# Sequence variants of a nanobody against the ribonuclease VapC

The surface covered by this nanobody is built from three neighbouring parts of the target. One is the end of a helix, L12 to T14, running into a loop at H15 and D16. Next to it lies a second loop at F53 and A54, which leads into the helix carrying P56, D57, S60 and A64. The third is the turn at G67, L68 and R69. The patch is mixed: greasy at L12, F53 and L68, acidic at D16, E18 and D57, basic at R22, K25 and R69. The target is the bacterial ribonuclease VapC, the toxin half of a toxin–antitoxin pair. Its structure with the nanobody and every binding effect described here were computed, not measured at the bench.

Target sequence: MRAVDTNVLVRLLTHDDEAQTRIAKRIIAAGETFVLSTVLLETEWVLRGAYRFAQPDVNSALRALGGLRGVTFEAPDVIAQALDWHQEGMDFADAIHLASAGRCDAFVTFDRKFAKRAKTLAATPIKVL

Starting nanobody sequence: QVQLVESGGGLVQAGGSLRLSCAASGFTGGPILSYWYRQAPGKEREWVAAIMGGGGSTRYADSVKGRFTISRDNAKNTVYLQMNSLKPEDTAVYYCNVLASLRGEEAEFYWGQGTQVTVSA

Co-folded model of the target and the binder:
């Protein structure tokens, strides 16, 4: 099982460096690829910030990564839930945080906009401070 | 079965325009990510353009930037490459490449058969 960094995923998705893209595709095709949740978080930030991808396009790209043969996410159920909330407009980092908090009694935040949205989407109790 | 069929290639004079099409069939959810590649005689296949998801985000190789436009018609499940200001150096077989996930199956990269573009001086 091999972990890949963010740039491997970015090359695989964007194809903007031909040599590195070819290598990334070969690595993924060999299977046994492990993708950390922190790498997915960074990948979202890079696609949105550096590549200026719209949120629906970033969502589709991350789902595509999770569907690739031979790719395993560190926390597949957490990421799937986070992507569902992200599709509804939640910031991806917020969505991962909330989805990772399933064993907690509450999610505590100062952010009223986040809390309003989260209350309509998640079962985890939200406590606005 | 997933099938990709490229069309719209042909012979054109330098400075001319062509629009390539890539019609996708056999997908239950359609292509997630779509790309155009080309392969000139004696050269390796090279990436030309990408369009992500619903069509809002696009990227281009430097050699075609400003001249080529990738777009997508989701209703027709078709990806296009509008090629303007064509140069003899654009002569190649053009291939559609898509990453798609069928319902209940893993995502895979699929290739079309290619369409020839020839740009005469």
């Amino acid at each position: 099982m091999r972990a890949v960094d963010t740039n491997v995923l970015v090359r695989l998705l964007t194809h903007d460096d031909e040599a590195q893209t070819r290598i990334a595709k070969r690595i993924i095709a060999a299977g046994e690829t492990f993708v950390l949740s922190t790498v997915l978080l960074e990948t979202e930030w890079v696609l949105r910030g550096a590549y200026r991808f719209a949120q629906p396009d970033v969502n589709s790209a991350l789902r595509a990564l999770g569907g690739l043969r031979g790719v395993t996410f560190e926390a597949p159920d957490v990421i799937a839930q986070a992507l569902d909330w992200h599709q509804e407009g939640m910031d991806f980092a917020d969505a991962i945080h909330l989805a990772s908090a399933g064993r907690c009694d509450a999610f505590v935040t100062f952010d009223r906009k986040f809390a309003k949205r989260a209350k309509t989407l998640a079962a985890t109790p939200i406590k606005v401070l | 079965q997933v099938q990709l069929v490229e069309s719209g290639g042909g012979l054109v004079q330098a400075g001319g325009s062509l629009r390539l099409s890539c019609a996708a069939s056999g997908f239950t959810g359609g292509p997630i990510l779509s790309y155009w590649y080309r392969q000139a005689p004696g050269k390796e296949r090279e990436w030309v353009a990408a369009i992500m998801g619903g069509g809002g985000s696009t990227r281009y190789a430097d050699s075609v930037k400003g001249r080529f436009t990738i777009s997508r018609d989701n209703a027709k499940n078709t990806v296009y490459l509008q090629m303007n200001s064509l140069k003899p150096e654009d002569t190649a077989v053009y291939y559609c490449n898509v990453l798609a996930s069928l319902r209940g199956e893993e995502a895979e990269f699929y290739w079309g058969q290619g369409t020839q573009v020839t740009v005469s001086a």

Residues are numbered sequentially along each chain, not by an antibody scheme. In the starting model, the nanobody's CDR1 and framework residues Y35, Y37 and W47 sat around target H15. CDR2 residues M52 and S57 covered F53 and D57, with R59 beside them. CDR3 reached L12, K25, G67 and R69.

1. The first variant carried E to P at position 106, in CDR3. The nanobody's E106 had packed against target R69 and formed a salt bridge with it. The variant is predicted to bind more tightly than the starting design, and P106 was carried forward. The proline still lay against R69 but could no longer pair with its charge. Elsewhere, the backbone of G56 gained an H-bond to D57, and F109 now also packed on H15. Proline's stiffness may have helped hold the loop in place, though the contacts alone do not prove it.

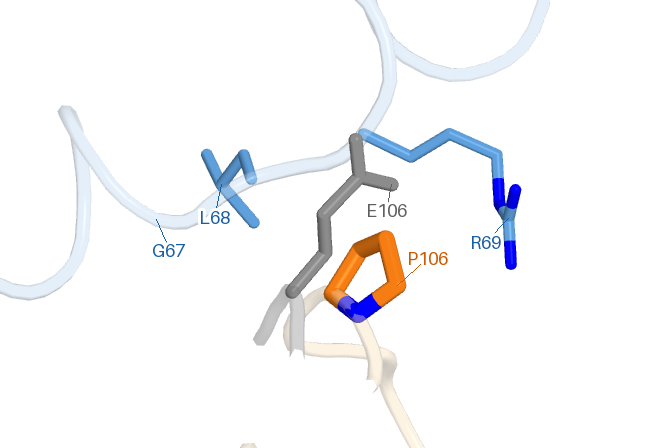
Close-up of E106P, with the old side chain in gray, the new one in orange and target residues G67, L68 and R69 in blue. Here and below, any dashes link polar atoms that lie close in one sampled model; the text counts only contacts that most of the models share.

2. The next mutation was R to T at position 59, at the far end of CDR2. R59 had formed a salt bridge with target D16 and packed on Y51 and F53. The variant is computed to be much more favorable than the parent sequence, so T59 was kept. The shorter threonine touched only F53. On paper this was a loss of contacts, and they do not explain the gain; perhaps the long, charged arginine cost more to bury than its salt bridge returned.

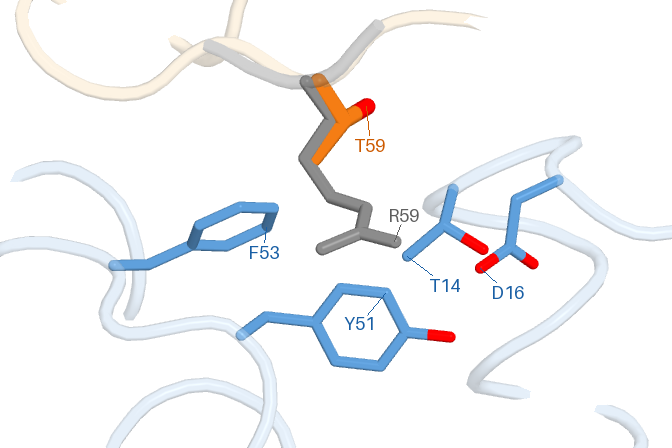
Close-up of R59T beside target residues T14, D16, Y51 and F53.

3. Two CDR3 mutations were then made together: E to I at position 105 and A to L at position 107. E105 held a salt bridge with R69, while A107 paired backbone to backbone with G67. The double variant is a far poorer predicted binder, and the parent sequence stood. The modelled complex was too uncertain for its new contacts to be read. Isoleucine cannot form a salt bridge, which may have mattered, but the two changes cannot be separated here.

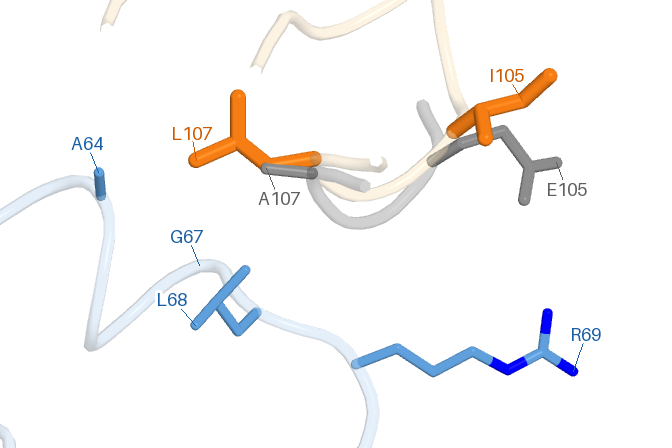
Close-up of A107L and E105I near target residues A64, G67, L68 and R69.

4. Another CDR3 pair followed: L to P at position 99 and P to L at position 106. L99 had packed on target L68, and P106 on R69. Predicted binding is greatly reduced, and neither mutation was kept. P99 made almost no contact with L68, whereas L106 still lay against R69. L33 picked up A64 and F109 picked up L68, but F109 let go of H15. The smaller proline probably filled the space at L68 less well, although the share owed to each mutation is unknown.

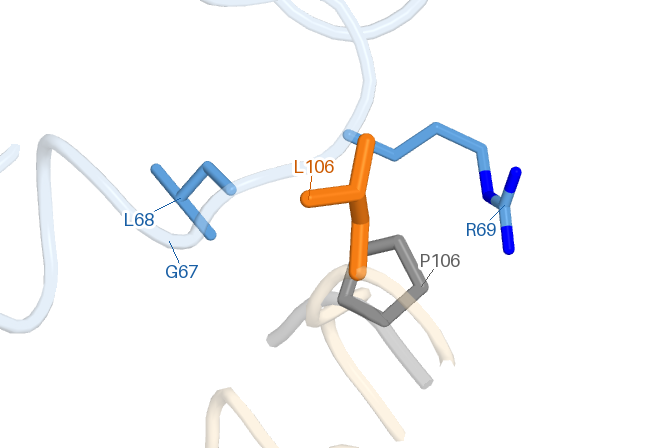
Close-up of P106L near target residues G67, L68 and R69.

5. This variant combined G to W at position 53, in CDR2, with N to R at position 97, at the start of CDR3. G53 had sat lightly near D57 and S60, and N97 had made an H-bond to K25. The pair is computed to be highly unfavorable, and the parent sequence was retained. No reliable arrangement of the complex emerged, so neither new side chain can be assigned contacts. Arginine would bring a positive charge towards the positive K25, and tryptophan is far bulkier than glycine; either could be at fault.

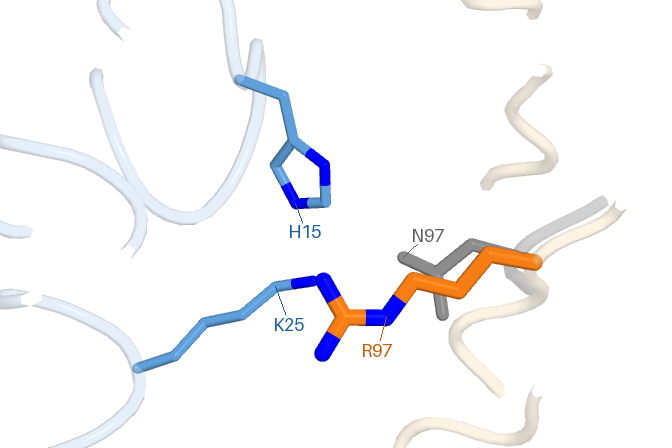
Close-up of N97R, laid onto the earlier design's pose, near target residues H15 and K25.

6. Position 106 was changed alone, from P to E, which put back the residue of the starting design. P106 had been packing on R69. The variant is predicted to bind much more weakly, and P106 stayed. The model gave no dependable position for E106 against the target. An acid near R69 looks sensible by charge, so charge matching does not explain the result; the loss of proline's rigidity is one possibility.

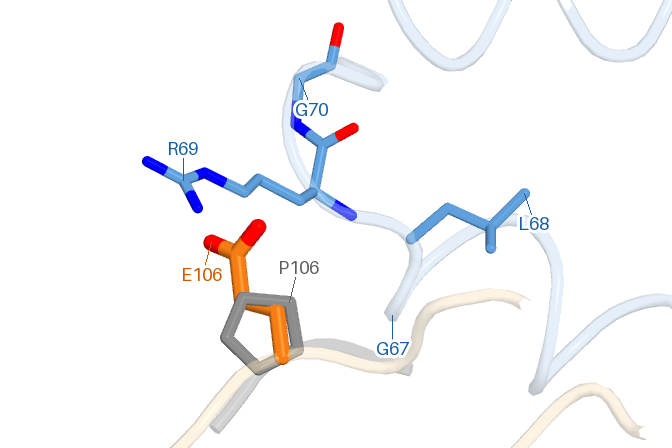
Close-up of P106E near target residues G67, L68, R69 and G70.

7. Two CDR2 glycines were replaced at once: G to S at position 54 and G to R at position 56. The backbone of G54 had made an H-bond to D57, and G56 had only grazed that same residue. The double variant is a better predicted binder than the parent sequence, and both mutations were carried forward. S54 kept the backbone H-bond and added one from its side chain to D57. R56 stretched over A54 and P56, and the backbone of G53 gained its own H-bond to D57. Extra polar and packing contacts probably contributed, but how much came from each mutation is not settled.

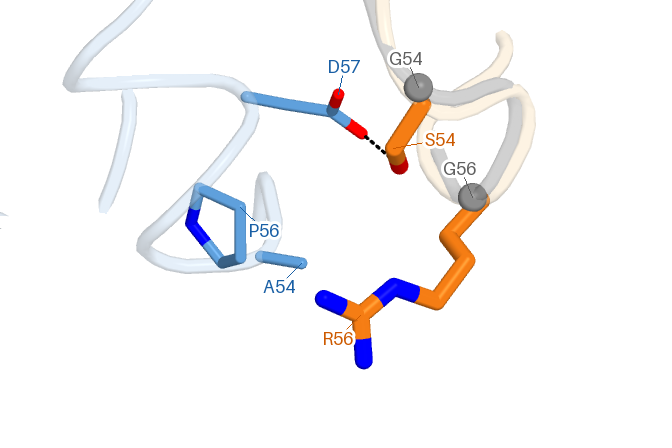
Close-up of G56R and G54S near target residues A54, P56 and D57.

8. In CDR1, I to V was tried at position 32. I32 had brushed against S60 and A64 on the target helix. Predicted binding is essentially unchanged, and the parent sequence kept its isoleucine. V32 packed on S60. The two side chains are both greasy and differ little in size, which fits so small an effect.

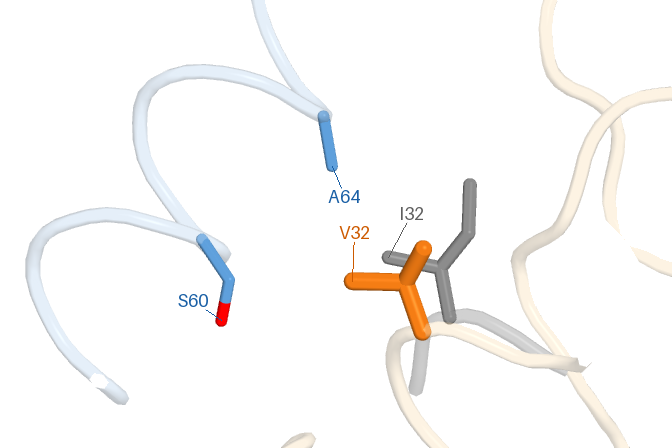
Close-up of I32V near target residues S60 and A64.

9. The mutation here was S to T at position 57, in the middle of the CDR2 contact. S57 packed on F53 and D57, and made H-bonds through its side chain to D57 and the backbone of A54, and through its own backbone to D57. Threonine, only slightly larger, is nevertheless predicted to bind much more weakly, so S57 remained. T57 reproduced every one of those contacts. The losses lay elsewhere: T59 came away from F53, and L99 from L68. The added methyl group may have crowded a tight spot.

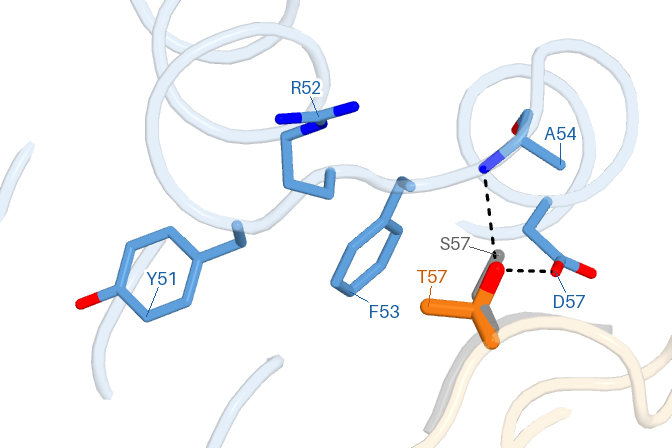
Close-up of S57T near target residues Y51, R52, F53, A54 and D57.

10. At position 59, T was changed to R, the residue of the starting design. T59 had packed on F53 alone. This variant is computed to be unfavorable relative to the parent sequence, and T59 was retained. R59 again formed its salt bridge with D16 and packed on Y51 and F53. More contacts thus came with weaker predicted binding, in line with the idea that burying this large charged side chain carries a cost.

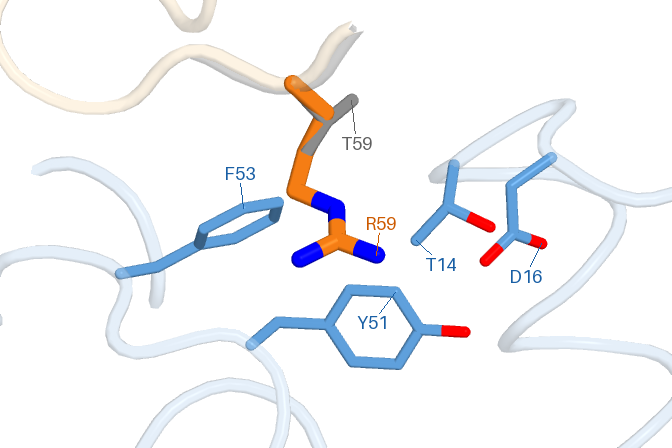
Close-up of T59R near target residues T14, D16, Y51 and F53.

11. Position 54 was then changed from S to R. S54 had held D57 with both its backbone and its side chain. The variant is a poorer predicted binder, and the serine stayed. R54 kept only a glancing touch on D57, and the backbone H-bond from G53 to D57 also disappeared, while I32 gained packing on A64. Arginine's positive charge might seem suited to D57, but its greater bulk probably upset the close H-bonding there.

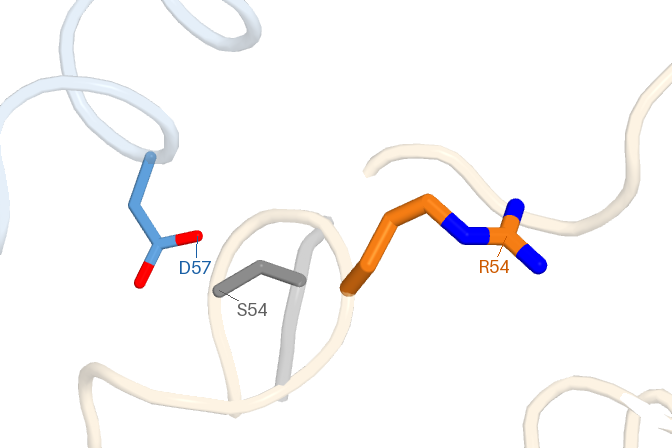
Close-up of S54R near target residue D57.

12. In CDR3, E was shortened to D at position 108. E108 had formed a salt bridge with R69. Predicted binding is about the same, and the parent sequence was left as it was. D108 held no lasting contact with the target. The shorter acid probably fell short of R69, and with E105 also paired to that arginine, the loss may have mattered little.

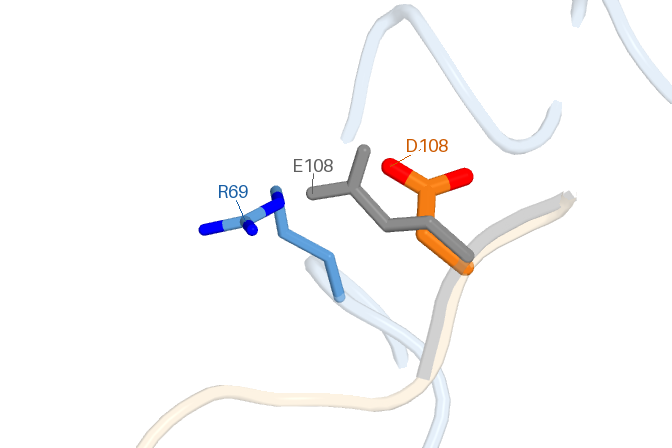
Close-up of E108D near target residue R69.

13. The neighbouring mutation was A to D at position 107. A107 had paired with G67 through backbone atoms on both sides. The variant is predicted to bind about as well as the parent sequence, which was kept. D107 preserved the backbone pairing and packed on G67 and L68, while L99 lost its packing on L68. Since the shared H-bond does not depend on the side chain, a modest change there could be tolerated.

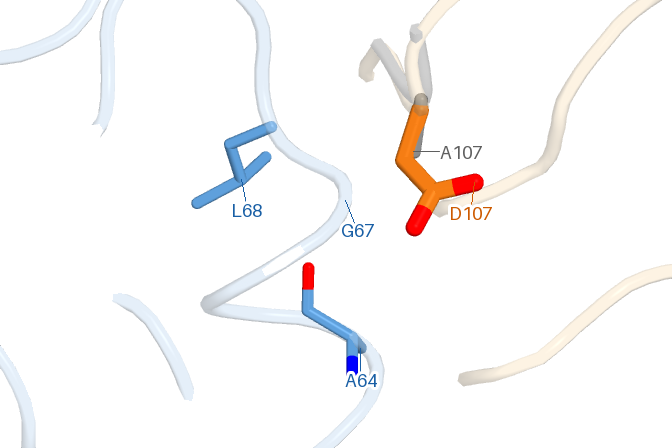
Close-up of A107D near target residues A64, G67 and L68.

14. In CDR1, Y was cut back to S at position 35. Y35 had made a side-chain H-bond to the backbone of L13 and packed on L13 and H15. Predicted binding is severely reduced, and the tyrosine stayed. The variant's complex could not be modelled with confidence, so no replacement contacts can be described. Serine is polar but small and has no aromatic ring, so it probably could not fill the same space.

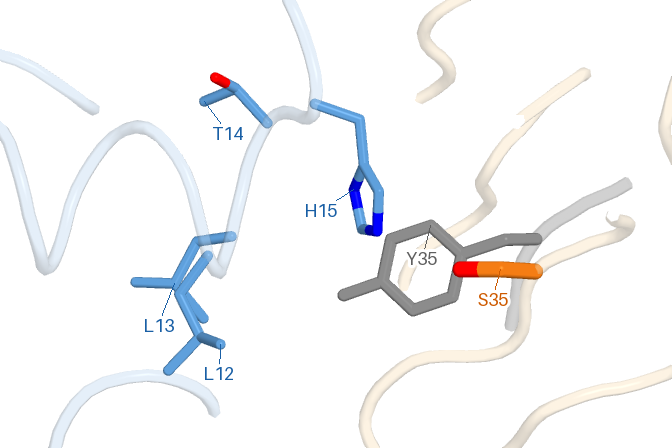
Close-up of Y35S near target residues L12, L13, T14 and H15.

15. Two mutations were combined across the loops: M to L at position 52, in CDR2, and E to D at position 105, in CDR3. M52 had packed on F53 and D57, and E105 had paired with R69. The double variant is computed to be far less favorable, and the parent sequence was kept. Its placement on the target was again unreliable. Both swaps are conservative, and the contacts do not show which one did the harm.

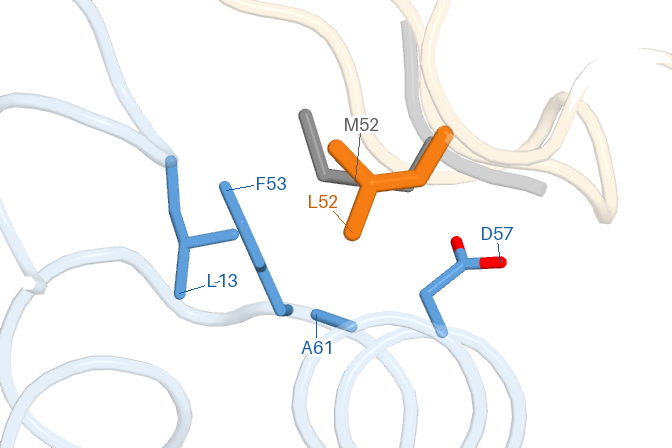
Close-up of M52L near target residues L13, F53, D57 and A61.

16. At position 99, L was replaced by F. L99 had packed on L68. The variant is a much poorer predicted binder, and the leucine was retained. F99 covered both A64 and L68, but N97 lost its H-bond to K25 and E105 its salt bridge with R69. The larger ring may have pushed the rest of CDR3 out of place.

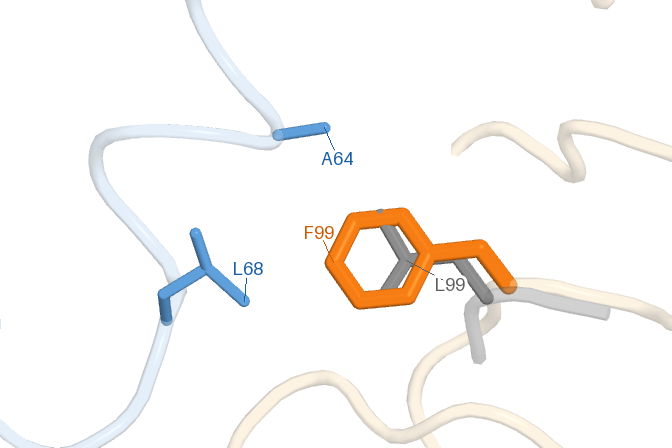
Close-up of L99F near target residues A64 and L68.

The best design of the run was therefore the one reached with the seventh variant. It differs from the start by G54S, G56R, R59T and E106P, and is predicted to bind much more tightly than the starting design.

Final nanobody sequence: QVQLVESGGGLVQAGGSLRLSCAASGFTGGPILSYWYRQAPGKEREWVAAIMGSGRSTTYADSVKGRFTISRDNAKNTVYLQMNSLKPEDTAVYYCNVLASLRGEPAEFYWGQGTQVTVSA

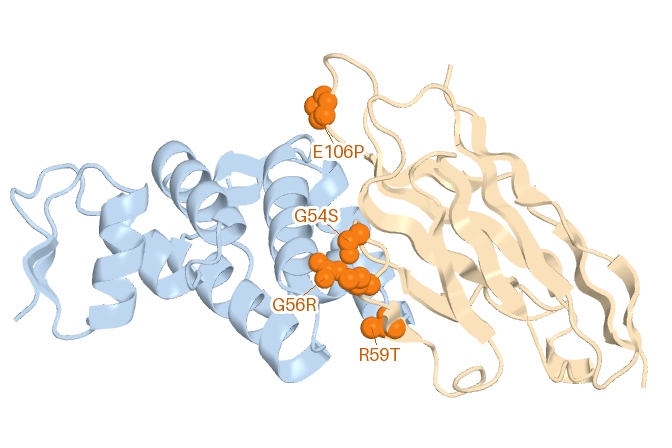
The whole final complex, with the target in pale blue, the nanobody in pale orange and the side chains that differ from the start as orange spheres.

What this target wants, as far as the predictions go, is a compact, polar CDR2 over D57, a large aromatic near H15 and a CDR3 that fits closely against L68 and R69. At D57, they favor small hydroxyl side chains: serine at 57, where even threonine was costly, and serine at 54 rather than arginine. Arginine at 56 came in only alongside S54, so its own value is unproven. Position 59 favors threonine over arginine, despite the salt bridge arginine makes with D16. Tyrosine at 35 should keep its ring and its H-bond to L13. In CDR3, leucine at 99 suits L68 better than the larger phenylalanine; proline there also fared badly, but only in a pair. Proline at 106 is favored over glutamate, even beside the basic R69. Positions 32, 107 and 108 tolerated valine, aspartate and aspartate respectively, which makes them reasonable places for small changes. E105, M52, G53 and N97 were altered only in losing pairs, so leaving them alone is the cautious choice, not an established rule. Above all, the predictions warn against adding bulk or charge merely to gain a contact, because several variants that did so were expected to bind more weakly.